A minibinder against a Bacteroidota Hpt domain-containing protein

The starting design is a helical minibinder of 94 residues that rests its third and fourth helices against a mostly helical surface of the target, an Hpt domain-containing protein from a Bacteroidota bacterium. All structures and outcomes here are computed predictions, with no experimental check.

Target sequence: MSLPRKSRKGYYDLKYVLQVAGTDEGFVLEMVKYFVQNTPVVLQRLKKYCREENWNDLAAEAHKFAPGLSFLGITVLEEKIRRVEDCATEGARHESLPRLVEEIDKTGNEVVNVLKQDFSLE

Starting binder sequence: SDLLDEYRPEFDELVEAIDAVIEDPDDEEAKEALREAVEKYSEELSIGAFMFLMKEVFAYIEDNYEEDDPNVIKAKEFFQELAKEKYREKLLNQ

The binder's third helix lays Met51, Phe52, Lys55 and Phe58 over a largely nonpolar patch that includes target Val20, Pro67 and Phe71. From the fourth helix, Lys84 and Arg88 lie against target Phe27 and form salt bridges with nearby acidic residues, while Leu91 meets target Tyr34. The first helix reaches target His63 and Pro67. Each trial makes replacements in the reference, the best design so far, and is compared with it.

Trial 1 changes glutamate 62 to leucine and lysine 84 to proline, and is computed to be strongly unfavorable. Leu62 cannot keep the hydrogen bond to target Gln19. Pro84 still touches target Phe27 but gives up the salt bridge to Asp24. Two polar links go at once, so their costs cannot be separated.

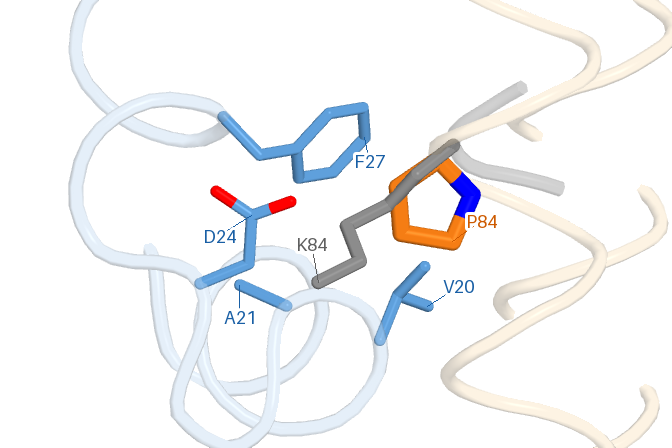
Lysine 84 to proline near target Asp24 and Phe27, with the old side chain gray, the new one orange and target residues blue. These views use one predicted model apiece and draw its polar contacts as dashes; the text goes by what most predictions agree on, which may be fewer bonds.

Trial 2, methionine 51 to glutamine with glutamine 80 to methionine, is expected to reduce affinity. Met51 touches target Val20, Met31 and Phe71, whereas Gln51 keeps only Phe71. In the fourth helix, Met80 spreads over target Val20, Ala21 and Gly22 but loses the hydrogen bond to the backbone of Gln19, which the added packing may not repay.

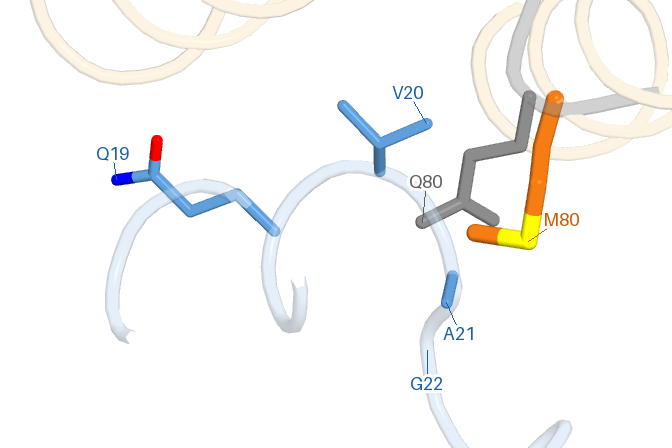
Glutamine 80 to methionine beside target Gln19, Val20, Ala21 and Gly22.

In trial 3, tyrosine 7 to threonine, lysine 84 to phenylalanine and glutamine 94 to lysine are together computed to be very unfavorable. Thr7 loses a marginal contact with target Pro67, and Lys94 stays on target Tyr34. Phe84 covers target Val20, Ala21 and Phe27, but target Asp24 loses its salt bridges to both binder positions 84 and 88, a plausible source of the loss.

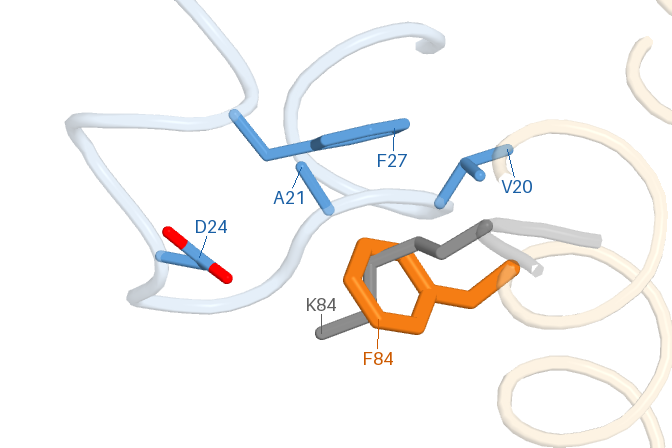
Lysine 84 to phenylalanine among target Val20, Ala21, Asp24 and Phe27.

Trial 4 takes phenylalanine 52 to tyrosine and tyrosine 87 to threonine, and is expected to enhance affinity. Tyr52 keeps a ring against target Pro67 and Ser70, and the much smaller Thr87 still reaches target Phe27 and Met31. Binder Lys84 gains contact with target Ala21, perhaps because the fourth helix settles differently with less bulk at position 87. Both replacements pass into the new reference.

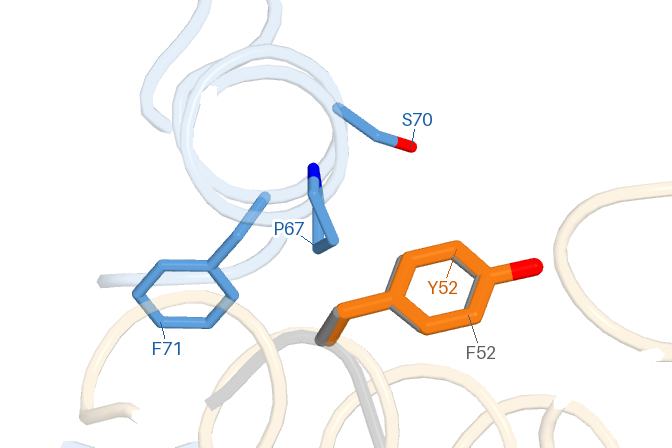
Phenylalanine 52 to tyrosine beside target Pro67, Ser70 and Phe71.

Trial 5 pairs lysine 55 to tyrosine with leucine 91 to phenylalanine, and a large drop in affinity is expected. Tyr55 holds target Tyr16 and Phe71 but leaves Ser70, while Phe91 holds target Tyr34 but leaves Met31. The hydrogen bond from binder Gln80 moves from the backbone of target Gln19 to that of Val20. The rigid rings appear to fit less well than the aliphatic chains they replace.

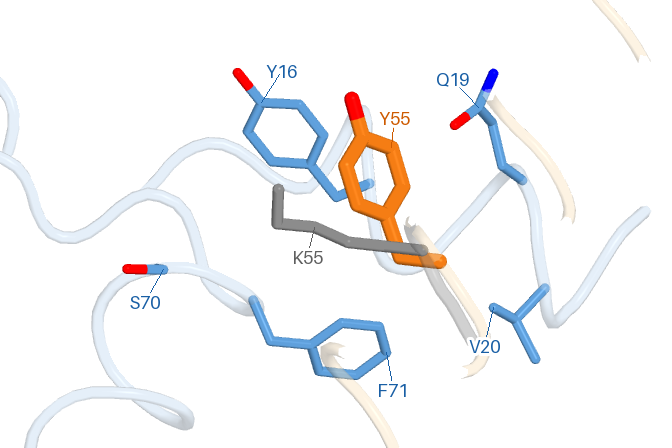
Lysine 55 to tyrosine near target Tyr16, Ser70 and Phe71.

Trial 6 combines lysine 55 to aspartate, alanine 83 to glutamine and lysine 84 to leucine, and is computed to be highly unfavorable. The variant cannot be placed reliably on the target, so its contacts are unknown. In the reference, Ala83 only grazes target Val20, but Lys55 lies along target Tyr16, Ser70 and Phe71, and Lys84 pairs with target Asp24. Losing both lysines may weaken the hold of both helices.

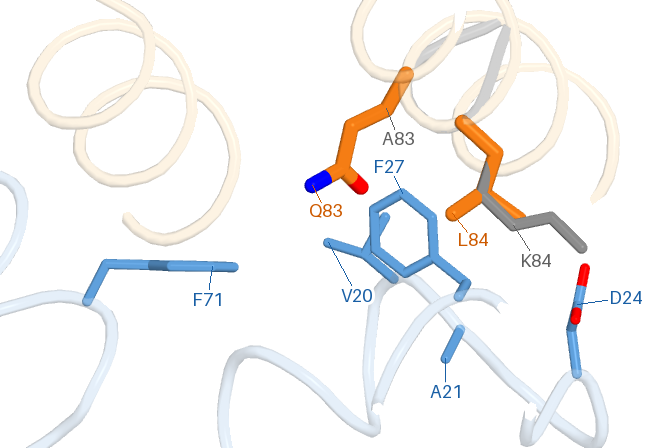
Lysine 84 to leucine and alanine 83 to glutamine, laid onto the reference pose near target Val20, Asp24 and Phe27.

With glutamate 6 to methionine and tyrosine 52 to alanine, trial 7 is expected to lower affinity. Met6 touches target His63 without the glutamate's hydrogen bond. Ala52 still meets target Pro67 but is too short for Ser70. Binder Lys55 gains a hydrogen bond to that serine, apparently too little to compensate.

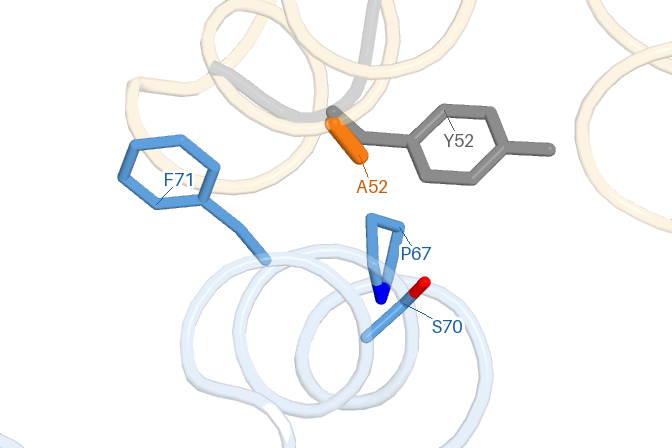
Tyrosine 52 to alanine beside target Pro67, Ser70 and Phe71.

Trial 8 changes isoleucine 47 to proline and leucine 91 to isoleucine, and is computed to be unfavorable. Both positions remain on target Tyr34, and Ile91 keeps target Met31 and adds Glu30, so the contacts do not explain the result. Proline's constrained backbone or isoleucine's weaker preference for helices may contribute.

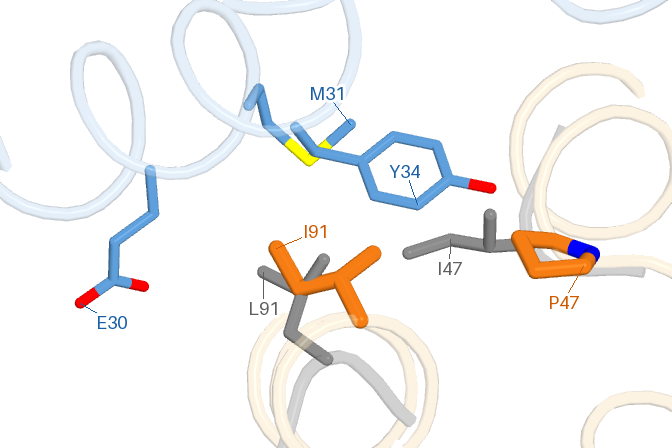
Leucine 91 to isoleucine and isoleucine 47 to proline around target Glu30, Met31 and Tyr34.

Trial 9 brings together alanine 17 to leucine, tyrosine 52 to phenylalanine and threonine 87 to tyrosine, and affinity is expected to fall. The restored starting residues at 52 and 87 keep the same partners, but binder Lys84 loses target Ala21, mirroring trial 4. Position 17 has no lasting contact with the target, though an effect on the binder's own fold remains possible.

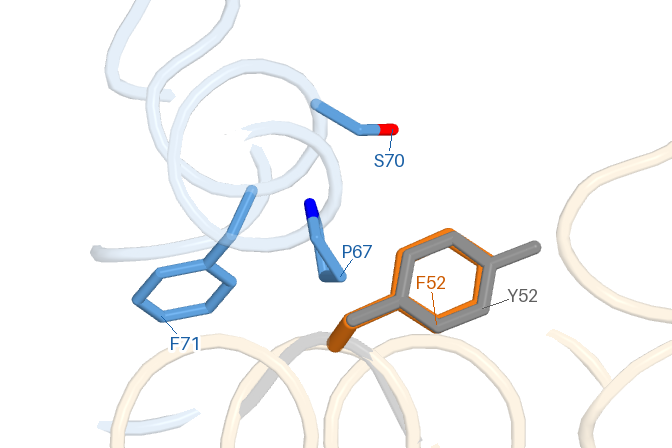
Tyrosine 52 to phenylalanine near target Pro67, Ser70 and Phe71.

In trial 10, isoleucine 47 to valine and lysine 84 to phenylalanine are computed to be strongly unfavorable. Val47 preserves the contact with target Tyr34. Phe84 sets an uncharged ring against target Asp24, which loses its salt bridges here and with binder Arg88. Binder Gln80 also loses its backbone hydrogen bond, and new packing on target Tyr16 seems a poor exchange for these polar links.

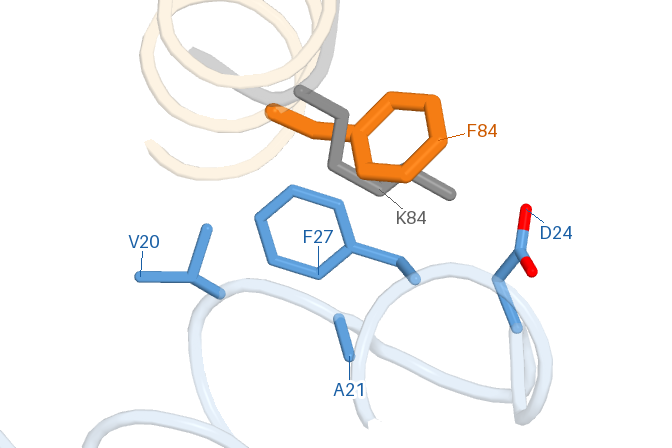
Lysine 84 to phenylalanine beside target Asp24 and Phe27.

Trial 11, phenylalanine 58 to tyrosine with leucine 91 to asparagine, is expected to reduce affinity sharply. Tyr58 covers target Gln19 and Val20 as the phenylalanine does. The polar Asn91 only brushes target Glu30, Met31 and Tyr34, whereas leucine sits firmly on the latter two. That lost nonpolar contact is the likelier cause, although it is not tested alone.

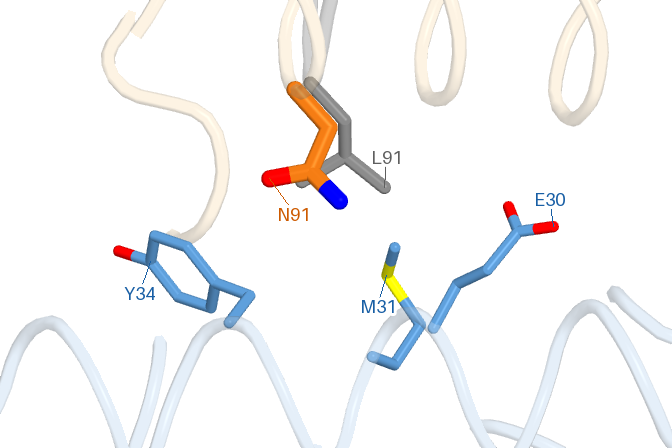
Leucine 91 to asparagine near target Glu30, Met31 and Tyr34.

Trial 12 takes glutamate 6 to aspartate, tyrosine 52 to aspartate and phenylalanine 58 to leucine, a set computed to be very unfavorable. Leu58 retains target Gln19 and Val20, but neither aspartate stays in contact, leaving target His63, Pro67 and Ser70 without these partners. Binder Leu3 and Ala49 also come off the proline. Short, charged side chains probably lack both the reach and the nonpolar surface this side needs.

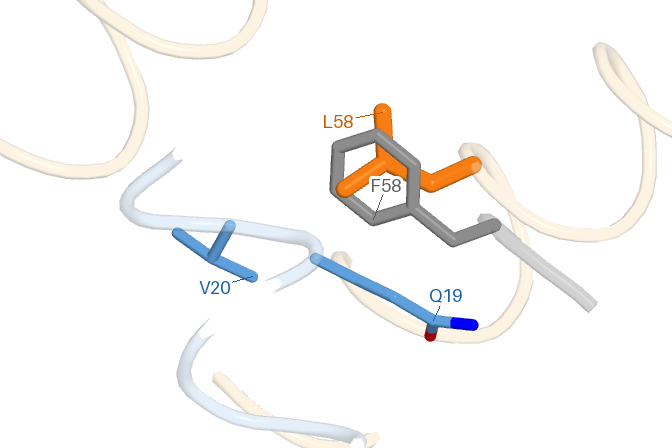
Phenylalanine 58 to leucine beside target Gln19 and Val20.

For trial 13, alanine 49 to tryptophan and lysine 84 to phenylalanine, much weaker binding is expected. Trp49, in the third helix, keeps target Pro67 and adds hydrogen bonds to His63. However, Phe84 again forfeits the salt bridge to target Asp24, binder Gln80 loses its bond to target Gln19, and binder Phe58 leaves target Val20. Gains at one edge do not appear to offset losses at the other.

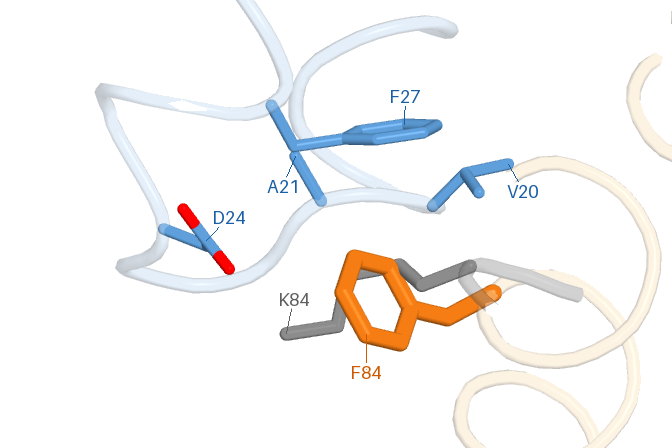
Lysine 84 to phenylalanine with target Val20, Ala21, Asp24 and Phe27.

Trial 14 combines valine 15 to serine, methionine 51 to glutamine and phenylalanine 58 to methionine, and is computed to be favorable. Ser15 makes no lasting target contact, Gln51 keeps target Phe71 while leaving Val20 and Phe27, and Met58 takes over the ring's place on target Gln19 and Val20. New hydrogen bonds join binder Lys55 to target Ser70 and binder Lys84 to the backbone of target Ala21, suggesting slightly better seating. Gln51 also appears in trial 2, with the opposite outcome, and no single replacement can be credited. All three are carried into the reference.

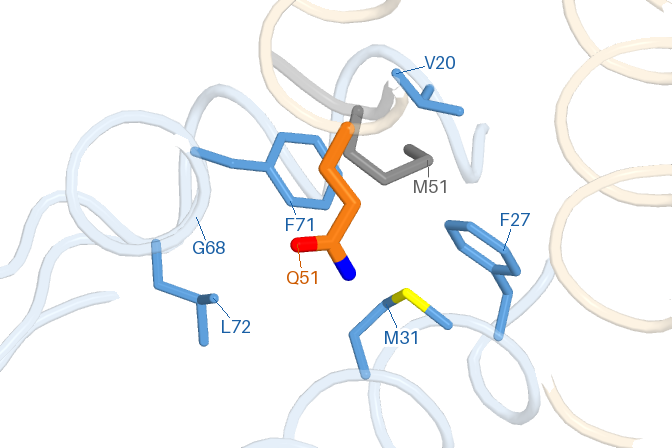
Methionine 51 to glutamine among target Val20, Phe27, Met31 and Phe71.

Trial 15 changes isoleucine 47 to threonine, glutamine 51 to isoleucine and methionine 54 to glutamine, and is expected to reduce affinity greatly. The binder shifts on the target, with position 47 moving from target Tyr34 to Pro67 and the first helix losing target His63 and Pro67. Ile51 stays on target Phe71, but Gln54 scarcely reaches target Val20. The nonpolar side chains at 47 and 54 may help keep the third helix in register.

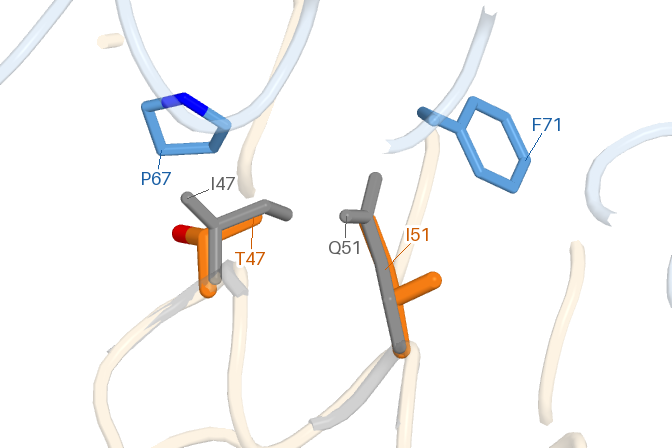
Glutamine 51 to isoleucine and isoleucine 47 to threonine near target Pro67 and Phe71, with the old binder laid onto the new pose.

In trial 16, glutamate 6 to glutamine, glutamate 62 to histidine and leucine 91 to glutamate are computed to be highly unfavorable. The first two give up hydrogen bonds to target His63 and Gln19, respectively, and binder Lys55 leaves target Ser70. Glu91 still touches target Tyr34 but brings a negative charge close to Glu30, where repulsion is likely.

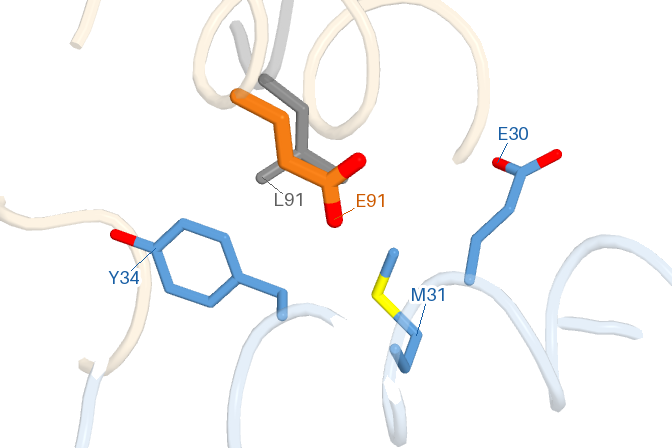
Leucine 91 to glutamate beside target Glu30, Met31 and Tyr34.

Trial 17, glutamate 39 to lysine with tyrosine 52 to phenylalanine, is expected to leave affinity about unchanged, and the reference stays. Position 39, in the second helix, does not engage the target, and Phe52 covers target Pro67 and Ser70 as tyrosine does. The hydroxyl seems dispensable, which hints, without proof, that Thr87 matters more in trial 4.

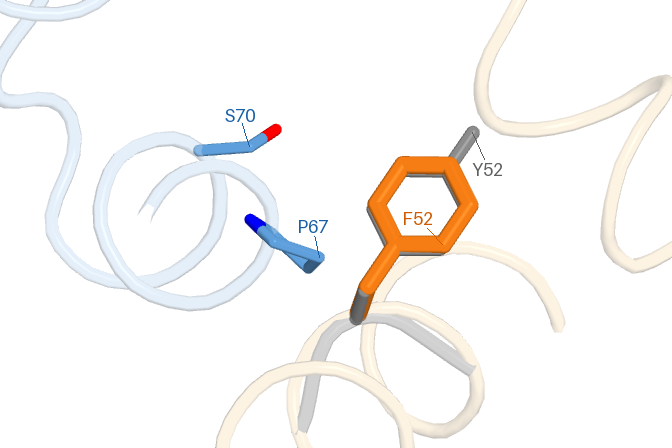
Tyrosine 52 to phenylalanine against target Pro67 and Ser70.

Trial 18 takes tyrosine 52 to phenylalanine, lysine 84 to proline and threonine 87 to isoleucine, and is computed to be roughly neutral, so the reference is kept. Phe52 retains its partners, and Ile87 sits on target Phe27 and Met31. Pro84 touches target Val20 and Phe27 but loses the lysine's polar links to Ala21 and Asp24. The more hydrophobic Ile87 may compensate, as may a new salt bridge from binder Glu62 to target Lys15, which the Leu62 of trial 1 cannot form.

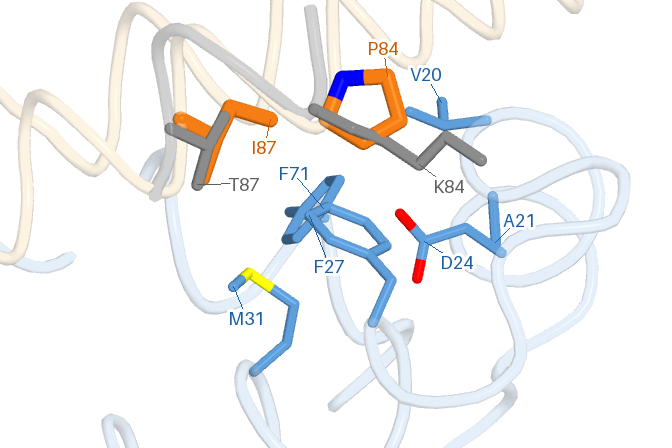
Lysine 84 to proline and threonine 87 to isoleucine near target Val20, Asp24, Phe27 and Met31.

The best design overall comes from trial 14. It carries valine 15 to serine, methionine 51 to glutamine, phenylalanine 52 to tyrosine, phenylalanine 58 to methionine and tyrosine 87 to threonine. It is expected to bind more tightly than the starting design, and its interface is predicted with confidence.

Final binder sequence: SDLLDEYRPEFDELSEAIDAVIEDPDDEEAKEALREAVEKYSEELSIGAFQYLMKEVMAYIEDNYEEDDPNVIKAKEFFQELAKEKTREKLLNQ

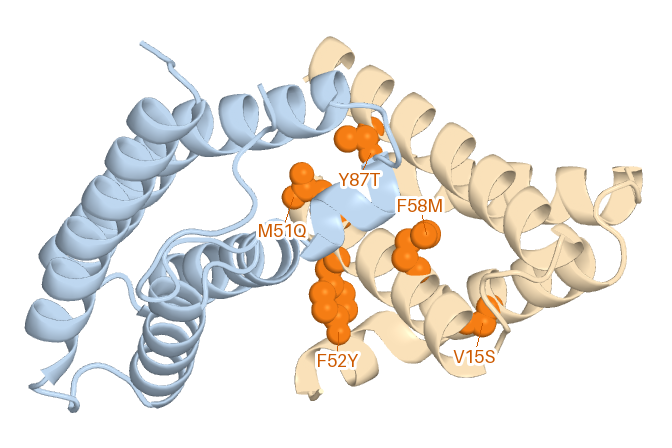
The final complex, with the target pale blue, the binder pale orange and side chains that differ from the start as orange spheres.

Against this target, the predictions favor a largely nonpolar interface ringed by polar links. On the binder's third helix, that means isoleucine at 47 for target Tyr34, tyrosine or phenylalanine at 52 for target Pro67 and Ser70, lysine at 55 along target Tyr16, Ser70 and Phe71, and nonpolar chains at 54 and 58 over target Val20. Position 51 can accept glutamine. On the fourth helix, they favor a compact residue at 87 for target Phe27 and Met31, and leucine at 91 for target Tyr34.

The favored polar links run from binder Glu6 to target His63, from binder Glu62 and Gln80 to target Gln19, and from binder Lys84 and Arg88 to the target's acidic patch at Asp24 and Glu30, although proline at 84 is tolerated in one setting. Because replacements always come in groups, the firmest warning is the repeated one, against phenylalanine at 84. The predictions also disfavor combinations that remove the ring at 52, replace Lys55 or Leu91, or trade several polar links for extra packing.